Biochemist: What is the target, and where does the binder sit on it?

Structural biologist: It is an HPt domain-containing protein from Flavobacteriaceae, possibly just one domain of it. The site is mostly helical, with some loop, and combines hydrophobic and charged side chains. Every structure and outcome here is computed, and none rests on a binding measurement.

Biochemist: The target sequence is MLAILKRELPEEIAIYKEQMRRKDFVIAAQSVHKLKHKISILGLEKSYYIAEEYEDDLKNSNIDLQLSFEDILKLLNQFVIEI

The starting design, a 78-residue minibinder, is MSAEEVYRAVVRIIEEEARKRGVSEEEVARETLREYIEARASGEPPSPLFEAFGMSEEIFAALIRVIKRLARERAASQ

The two are predicted to dock like this:
């Protein structure tokens, strides 16, 4: 499990960020869905519900939670660095 | 408990465990985070050290914060 998280989190975060740079929000929602699953595995319940709402918002081109979600990604990046 | 109160409690627990084991606080903190993740992956309860908190996300964030601080202090002393 830990090895999978270390390998996949950086890749999935990078994919999400590129999709957001291109403003491909419906596709980015798919990346948020995958990241939401990893957030759930880590037991981050509050972050999970933020990701869930953001995923739905992106399907409607609503980026109101982008900064909140990307703060969660900063925590995930630090996790990968420090373990 | 607030996030800051959780952080301070985590720091105290790690300091005590490091003293008991005769190892660095950084080593204890990293091992504790790894044990937490492996317990989650296997469906076991959270770490016994933090069972009383019932705040797994706050504990996760606190452990990352502690490790980051200790790693920076180690790097600054080199």
């Amino acid at each position: 499990m830990l090895a999978i998280l270390k390998r996949e989190l950086p890749e999935e975060i990078a994919i999400y960020k590129e999709q957001m740079r291109r403003k491909d929000f419906v596709i980015a929602a798919q990346s948020v869905h995958k990241l939401k699953h990893k957030i759930s595995i880590l037991g981050l319940e509050k972050s999970y519900y933020i990701a869930e709402e953001y995923e739905d918002d992106l399907k409607n081109s609503n980026i109101d939670l982008q900064l909140s979600f990307e703060d969660i990604l900063k925590l995930l990046n630090q996790f990968v660095i420090e373990i | 408990m607030s996030a800051e109160e959780v952080y301070r409690a985590v720091v105290r627990i790690i300091e005590e465990e490091a003293r008991k084991r005769g190892v660095s606080e950084e080593e204890v903190a990293r091992e504790t985070l790894r044990e937490y993740i492996e317990a989650r992956a296997s469906g076991e309860p959270p770490s016994p050290l933090f069972e009383a908190f019932g705040m797994s996300e706050e504990i996760f964030a606190a452990l990352i914060r502690v490790i980051k601080r200790l790693a920076r202090e180690r790097a600054a002393s080199q």

How do they meet?

Structural biologist: Through the binder's second and third helices. The binder's L33, I37, F60 and I64 surround the target's F79, with the target's L2, L42, L44, L75 and I83 extending that nonpolar surface. The binder's R30 forms a salt bridge with the target's E82, and its E57 hydrogen-bonds to the target's backbone from E45 to S47. Each trial makes replacements in the running best, initially this design, and only improvements carry forward.

Biochemist: Is the L33K variant predicted to bind the target more strongly?

Structural biologist: No, it appears to bind far more weakly. The binder's L33, in helix 2, rests against the target's F79 and I83, and with lysine there the complex cannot be modelled reliably. A charge is probably costly against that hydrophobic patch, so leucine stays.

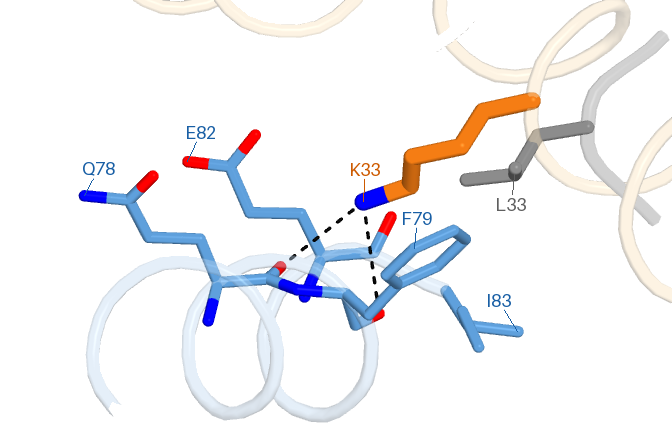
L33K near the target's F79 and I83, with the old side chain gray, the new one orange and target residues blue. Only one of the repeated predictions is pictured each time, with dashes for its possible hydrogen bonds; the text goes by what most predictions agree on, which may be fewer bonds.

Biochemist: Does binding get worse or better with A41Y and K68H together?

Structural biologist: Most likely neither. In helix 2, the binder's A41 touches the target's M1, whereas tyrosine hydrogen-bonds to the backbone of the target's I41. In helix 3, histidine turns a glancing contact into a hydrogen bond with the target's E82. Packing against the target's L2 and L42 diminishes, perhaps cancelling those gains. Neither replacement is kept.

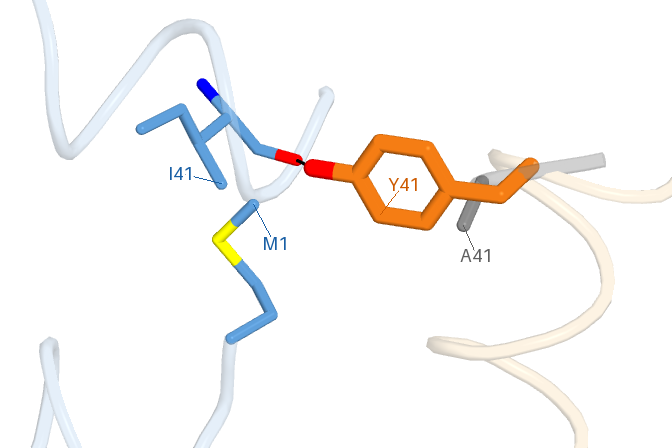
A41Y beside the target's M1 and I41, with the old binder overlaid on the new pose.

Biochemist: Is the variant with E57M and I64L a stronger binder than the running best?

Structural biologist: No, it is predicted to be weaker, and its placement is uncertain. Methionine cannot accept the hydrogen bonds that the binder's E57 takes from the target's backbone. Leucine also changes the branching at binder position 64, against the target's L75, Q78 and F79. Either helix 3 replacement could be responsible.

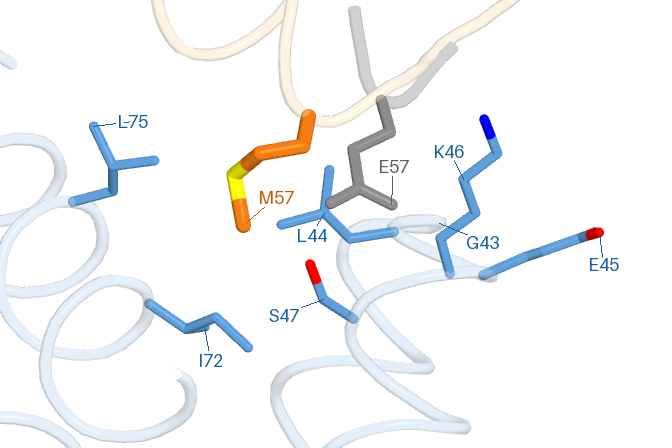
E57M by the target's G43 to S47.

Biochemist: Do F60M and K68M raise, lower or preserve binding?

Structural biologist: They lower predicted binding sharply, leaving no trustworthy model of the complex. The binder's F60 fits among the target's L42, L44, L75 and F79, while its K68 only grazes the target. Trading that rigid ring for a flexible chain is the likelier cause, though this pair cannot prove it.

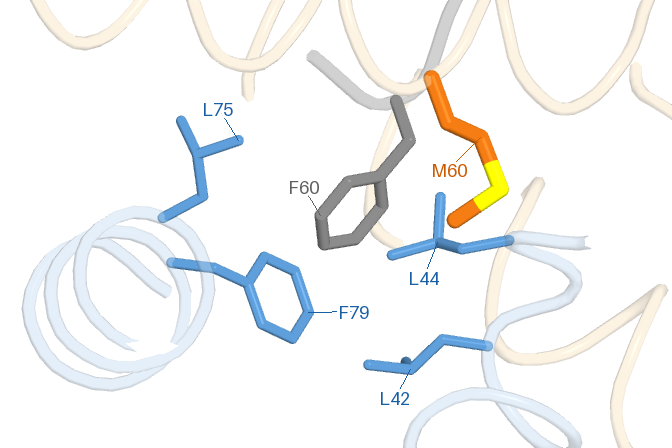
F60M among the target's L42, L44, L75 and F79.

Biochemist: Should E57D go into the affinity-maturation round?

Structural biologist: Yes; it is predicted to boost binding, and it enters the running best. Aspartate retains the hydrogen bonds to the backbone of the target's E45, K46 and S47 and to the S47 side chain. It still touches the target's L44 and now K46 too, while the binder's E38 reaches the target's L2. Being one carbon shorter, it may hold the same network with less flexibility to give up.

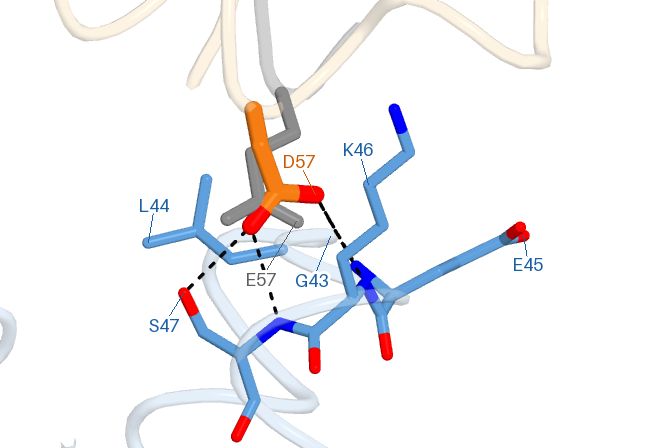
E57D alongside the target's L44, E45, K46 and S47.

Biochemist: Is the R40G variant predicted to bind more strongly?

Structural biologist: No, it appears to bind more weakly. The binder's R40, in helix 2, lies against the target's G43, and glycine makes no lasting contact. The binder's E38 and A41 also lose the target's L2 and M1. Glycine may loosen the helix as well as removing a side chain.

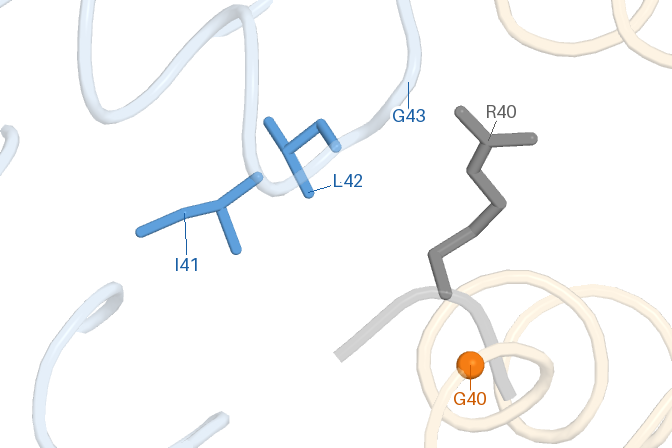
R40G near the target's I41, L42 and G43.

Biochemist: Does binding get worse or better with D57M and F60M?

Structural biologist: Much worse, most likely, and no dependable arrangement emerges. The binder gives up both the carboxylate that grips the target's E45 to S47 backbone and the ring beside the target's L42 and F79. Each methionine has appeared in an earlier weakened variant, but neither is tested alone.

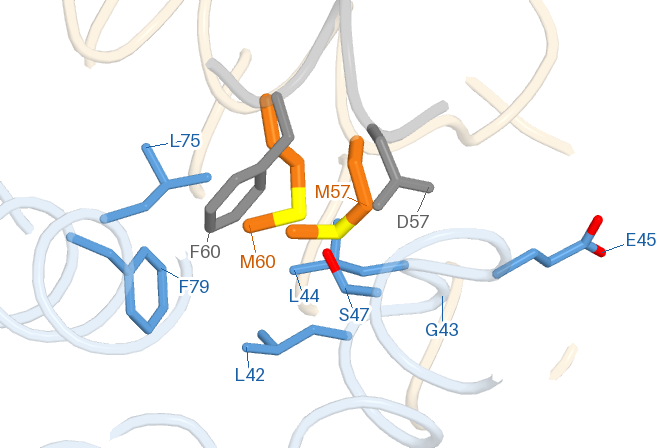
D57M and F60M near the target's L42, L44, S47 and F79, with the variant overlaid on the earlier pose.

Biochemist: Do R30E and I37Y make a stronger binder than the running best?

Structural biologist: No, a far weaker one by prediction, with no credible docking. Glutamate at binder position 30 would put a negative charge where arginine pairs with the target's E82. Tyrosine may be too bulky for the space the binder's I37 fills against the target's L2, L42 and F79. Repulsion, crowding or both could explain it.

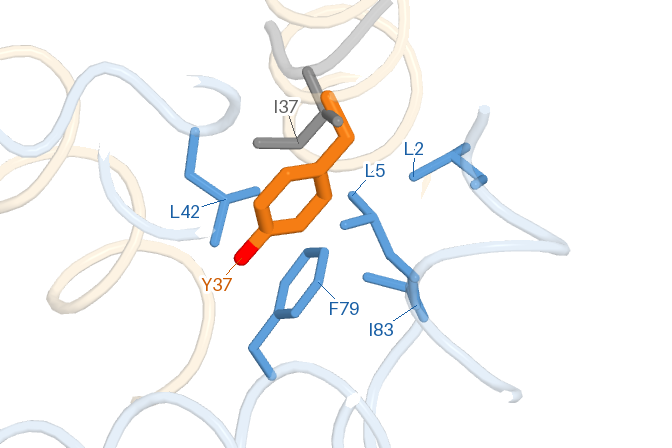
I37Y by the target's L2, L42 and F79, with the variant overlaid on the earlier pose.

Biochemist: Do D57E and F60L raise, lower or preserve binding?

Structural biologist: They lower it greatly in the prediction, and the binder's position becomes uncertain. Glutamate at binder position 57 is compatible with a well-defined interface in the starting design, so suspicion falls mainly on leucine. It is hydrophobic, but probably cannot cover the target's L42, L44, L75 and F79 as the ring does.

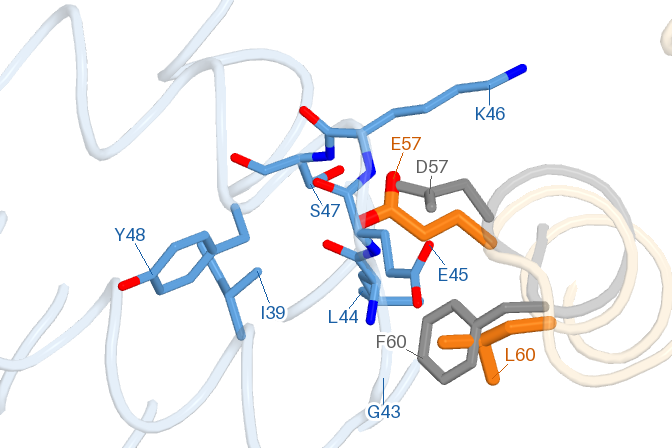
D57E and F60L near the target's G43 to Y48, with the variant overlaid on the earlier pose.

Biochemist: Should R30F and K68T go into the maturation round?

Structural biologist: No; they seem to undermine predicted binding. Phenylalanine at binder position 30 still touches the target's E82, but without arginine's salt bridge and backbone hydrogen bond. Threonine at 68 gains a hydrogen bond to that glutamate, apparently too little compensation. Helix 2 also loses contacts with the target's L2 and I83.

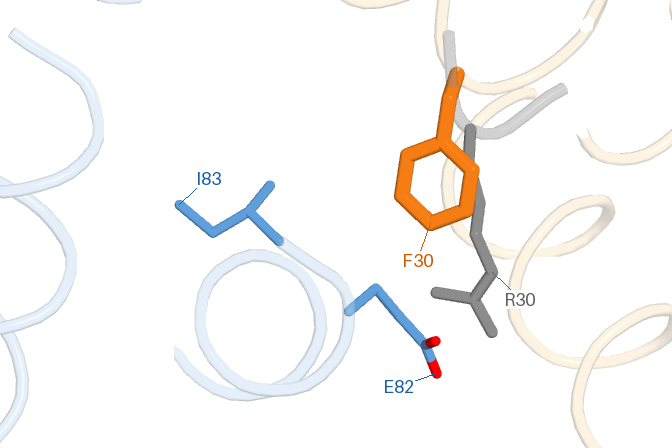
R30F beside the target's E82 and I83.

Biochemist: Is the variant with L33W and I37M predicted to bind more strongly?

Structural biologist: No, it appears to bind more weakly. Tryptophan keeps leucine's contacts with the target's F79 and I83. Methionine keeps the target's L42 but exchanges L2 and F79 for M1. The binder's R40 gains hydrogen bonds to the target's backbone, yet its R30 loses the salt bridge. The extra bulk may shift helix 2.

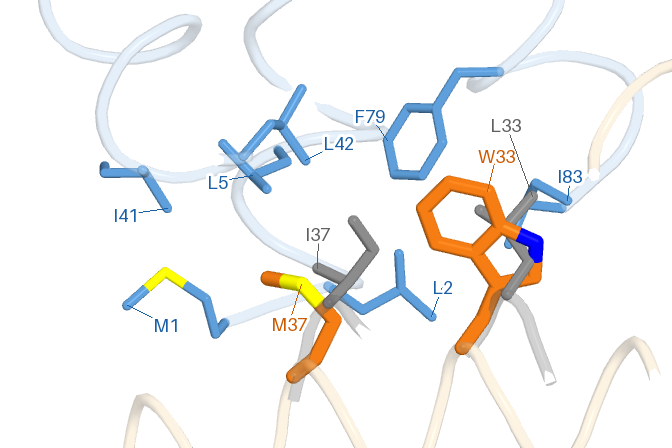
L33W and I37M among the target's M1, L2, L42, F79 and I83.

Biochemist: Does binding get worse or better with D57T and I67N?

Structural biologist: Far worse, most likely, with no reliable model to inspect. Threonine lacks the charge and reach of the binder's D57, so it probably cannot sustain the hydrogen bonds to the target's E45 to S47. Asparagine replaces the nonpolar side chain that leans on the target's E82. Their shares cannot be separated.

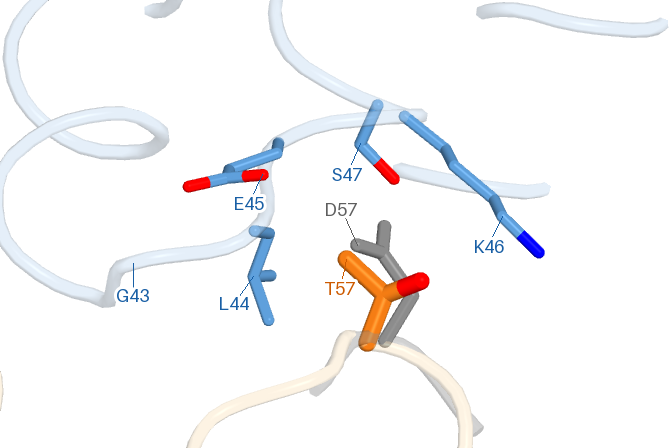
D57T by the target's G43 to S47, with the variant overlaid on the earlier pose.

Biochemist: Is the variant with A39R and A71K a stronger binder than the running best?

Structural biologist: Yes, it is predicted to be stronger, and both replacements carry forward. Neither alanine has a persistent contact with the target. Lysine at 71, in helix 3, now lies along the target's E82 and gives it a second salt bridge. Arginine at 39, in helix 2, stays off the target, and the binder's E38 loses the target's L2. The bridge is a plausible explanation, but an indirect effect of arginine remains possible.

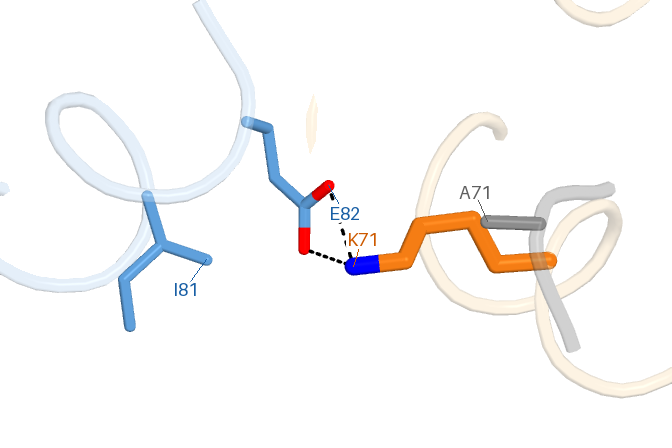
A71K next to the target's I81 and E82.

Biochemist: Do D57E and I64V raise, lower or preserve binding?

Structural biologist: They lower predicted binding. Glutamate keeps the hydrogen bonds to the target's K46 and S47 but misses the backbone of E45. The smaller valine touches the target's Q78 and F79 but no longer L75, and the binder's R30 loses its salt bridge. This fits the earlier preference for aspartate, though valine may contribute.

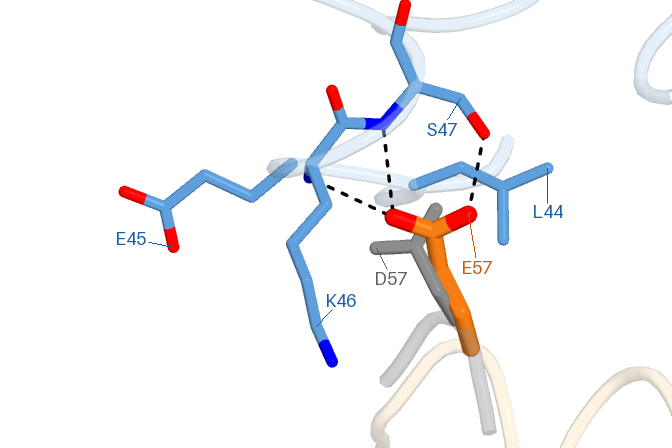
D57E alongside the target's L44 to S47.

Biochemist: Should I37A and F60Y go into the maturation round?

Structural biologist: Yes; they are predicted to boost binding, and both join the running best. Tyrosine keeps a ring against the target's L42, L44 and F79, losing L75 but adding a hydrogen bond to the L42 backbone. Alanine touches the target's L2 and F79, where isoleucine touches L42 and F79. The binder's A41 and S56 gain hydrogen bonds to the backbone of the target's I41 and E45, respectively. Alanine may make room for the hydroxyl, but only the pair is tested.

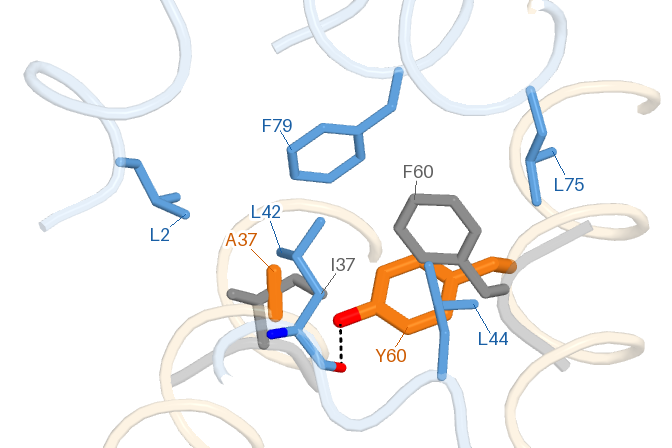
I37A and F60Y among the target's L2, L42, L44, L75 and F79.

Biochemist: Is the variant with A61I and I67A predicted to bind more strongly?

Structural biologist: No, it appears to bind much more weakly, and the model of the complex is unreliable. The binder's A61 just brushes the target's L75, so isoleucine could crowd that spot. Alanine at 67 would remove most of the side chain resting on the target's E82. Either could unsettle helix 3.

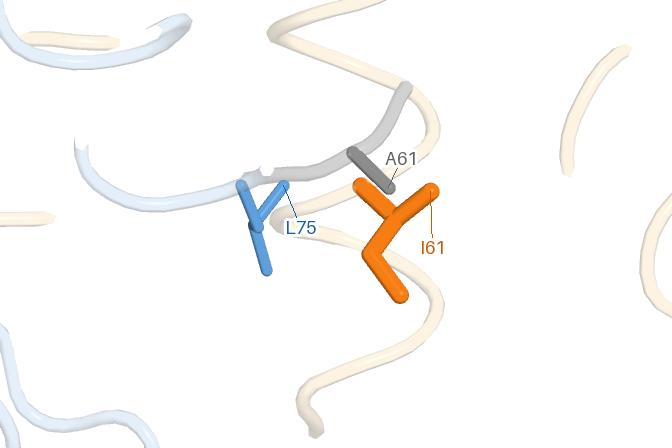
A61I near the target's L75.

Biochemist: Does binding get worse or better with E38V and S56M?

Structural biologist: Much worse, most likely. Valine preserves the binder's contact with the target's L2, but methionine loses serine's hydrogen bonds to the backbone of the target's G43 and E45. The binder's R40 also loses its hydrogen bond to that G43 and its salt bridge with that E45. Some new packing appears elsewhere, but the disrupted polar network probably matters more.

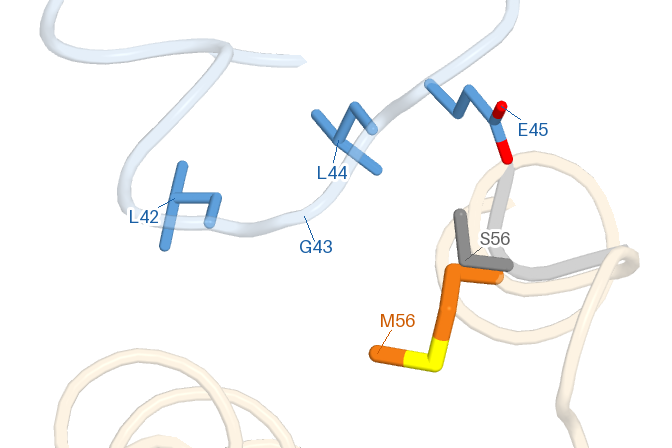
S56M beside the target's L42 to E45.

Biochemist: Is the K68A variant a stronger binder than the running best?

Structural biologist: No, it is predicted to be about equivalent, so lysine stays. The binder's K68 only skims the target's Q78 and E82, and alanine has no regular contact. The binder's R30 and K71 each lose a contact with the target's E82 but keep their salt bridges. Position 68 seems peripheral.

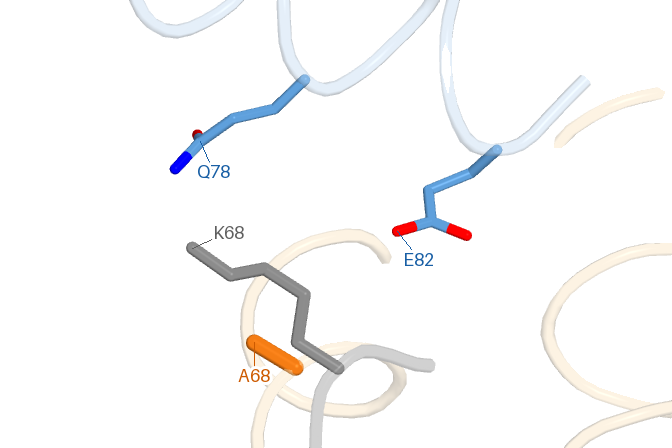
K68A near the target's Q78 and E82.

Biochemist: In this running best, does R40G raise, lower or preserve binding?

Structural biologist: It lowers predicted binding again. Here the binder's R40 hydrogen-bonds to the backbone of the target's G43 and forms a salt bridge with its E45, and glycine does neither. The binder's S56 and D57 also lose hydrogen bonds to this stretch, suggesting that arginine steadies the surrounding network.

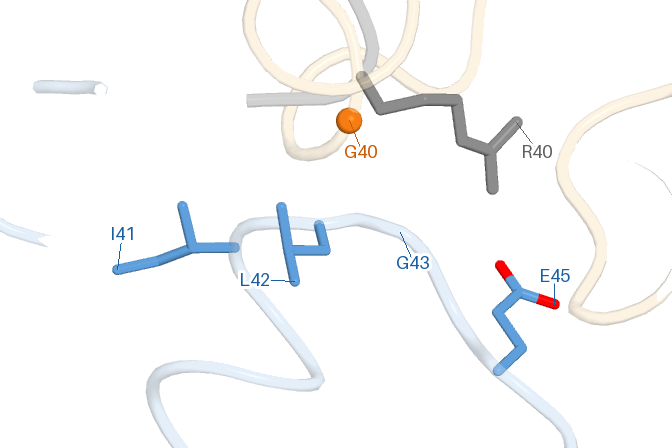
R40G by the target's I41, L42, G43 and E45.

Biochemist: Which design comes out best overall?

Structural biologist: The one carrying I37A, A39R, E57D, F60Y and A71K. It is predicted to bind far better than the start, with a confidently modelled interface.

Its sequence is MSAEEVYRAVVRIIEEEARKRGVSEEEVARETLREYAERRASGEPPSPLFEAFGMSDEIYAALIRVIKRLKRERAASQ

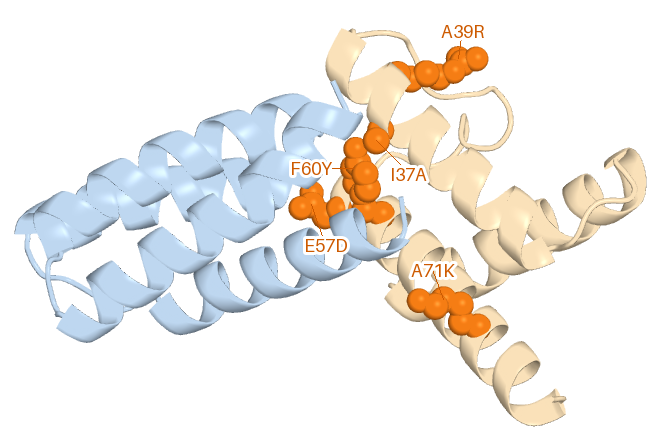
The final complex, with the target pale blue, the binder pale orange and side chains that differ from the start as orange spheres.

Biochemist: So what does this target want from a binder?

Structural biologist: The predictions favor a hydrophobic center with polar anchors on either side. Around the target's F79, that means leucine at binder position 33, isoleucine at 64 and an aromatic ring at 60, best as tyrosine paired with alanine at 37. The target's G43 to S47 stretch suits aspartate at binder position 57, serine at 56 and arginine at 40, all bonding to its backbone. The target's E82 suits positive charges at binder positions 30 and 71, with isoleucine at 67 alongside. Position 68 looks tolerant.

They disfavor lysine at binder position 33 and glycine at 40, each tested alone. From paired replacements, and so less certainly, they also argue against losing the ring at 60, the carboxylate at 57, the serine at 56 or the arginine at 30, and against adding bulk at 37 or 61.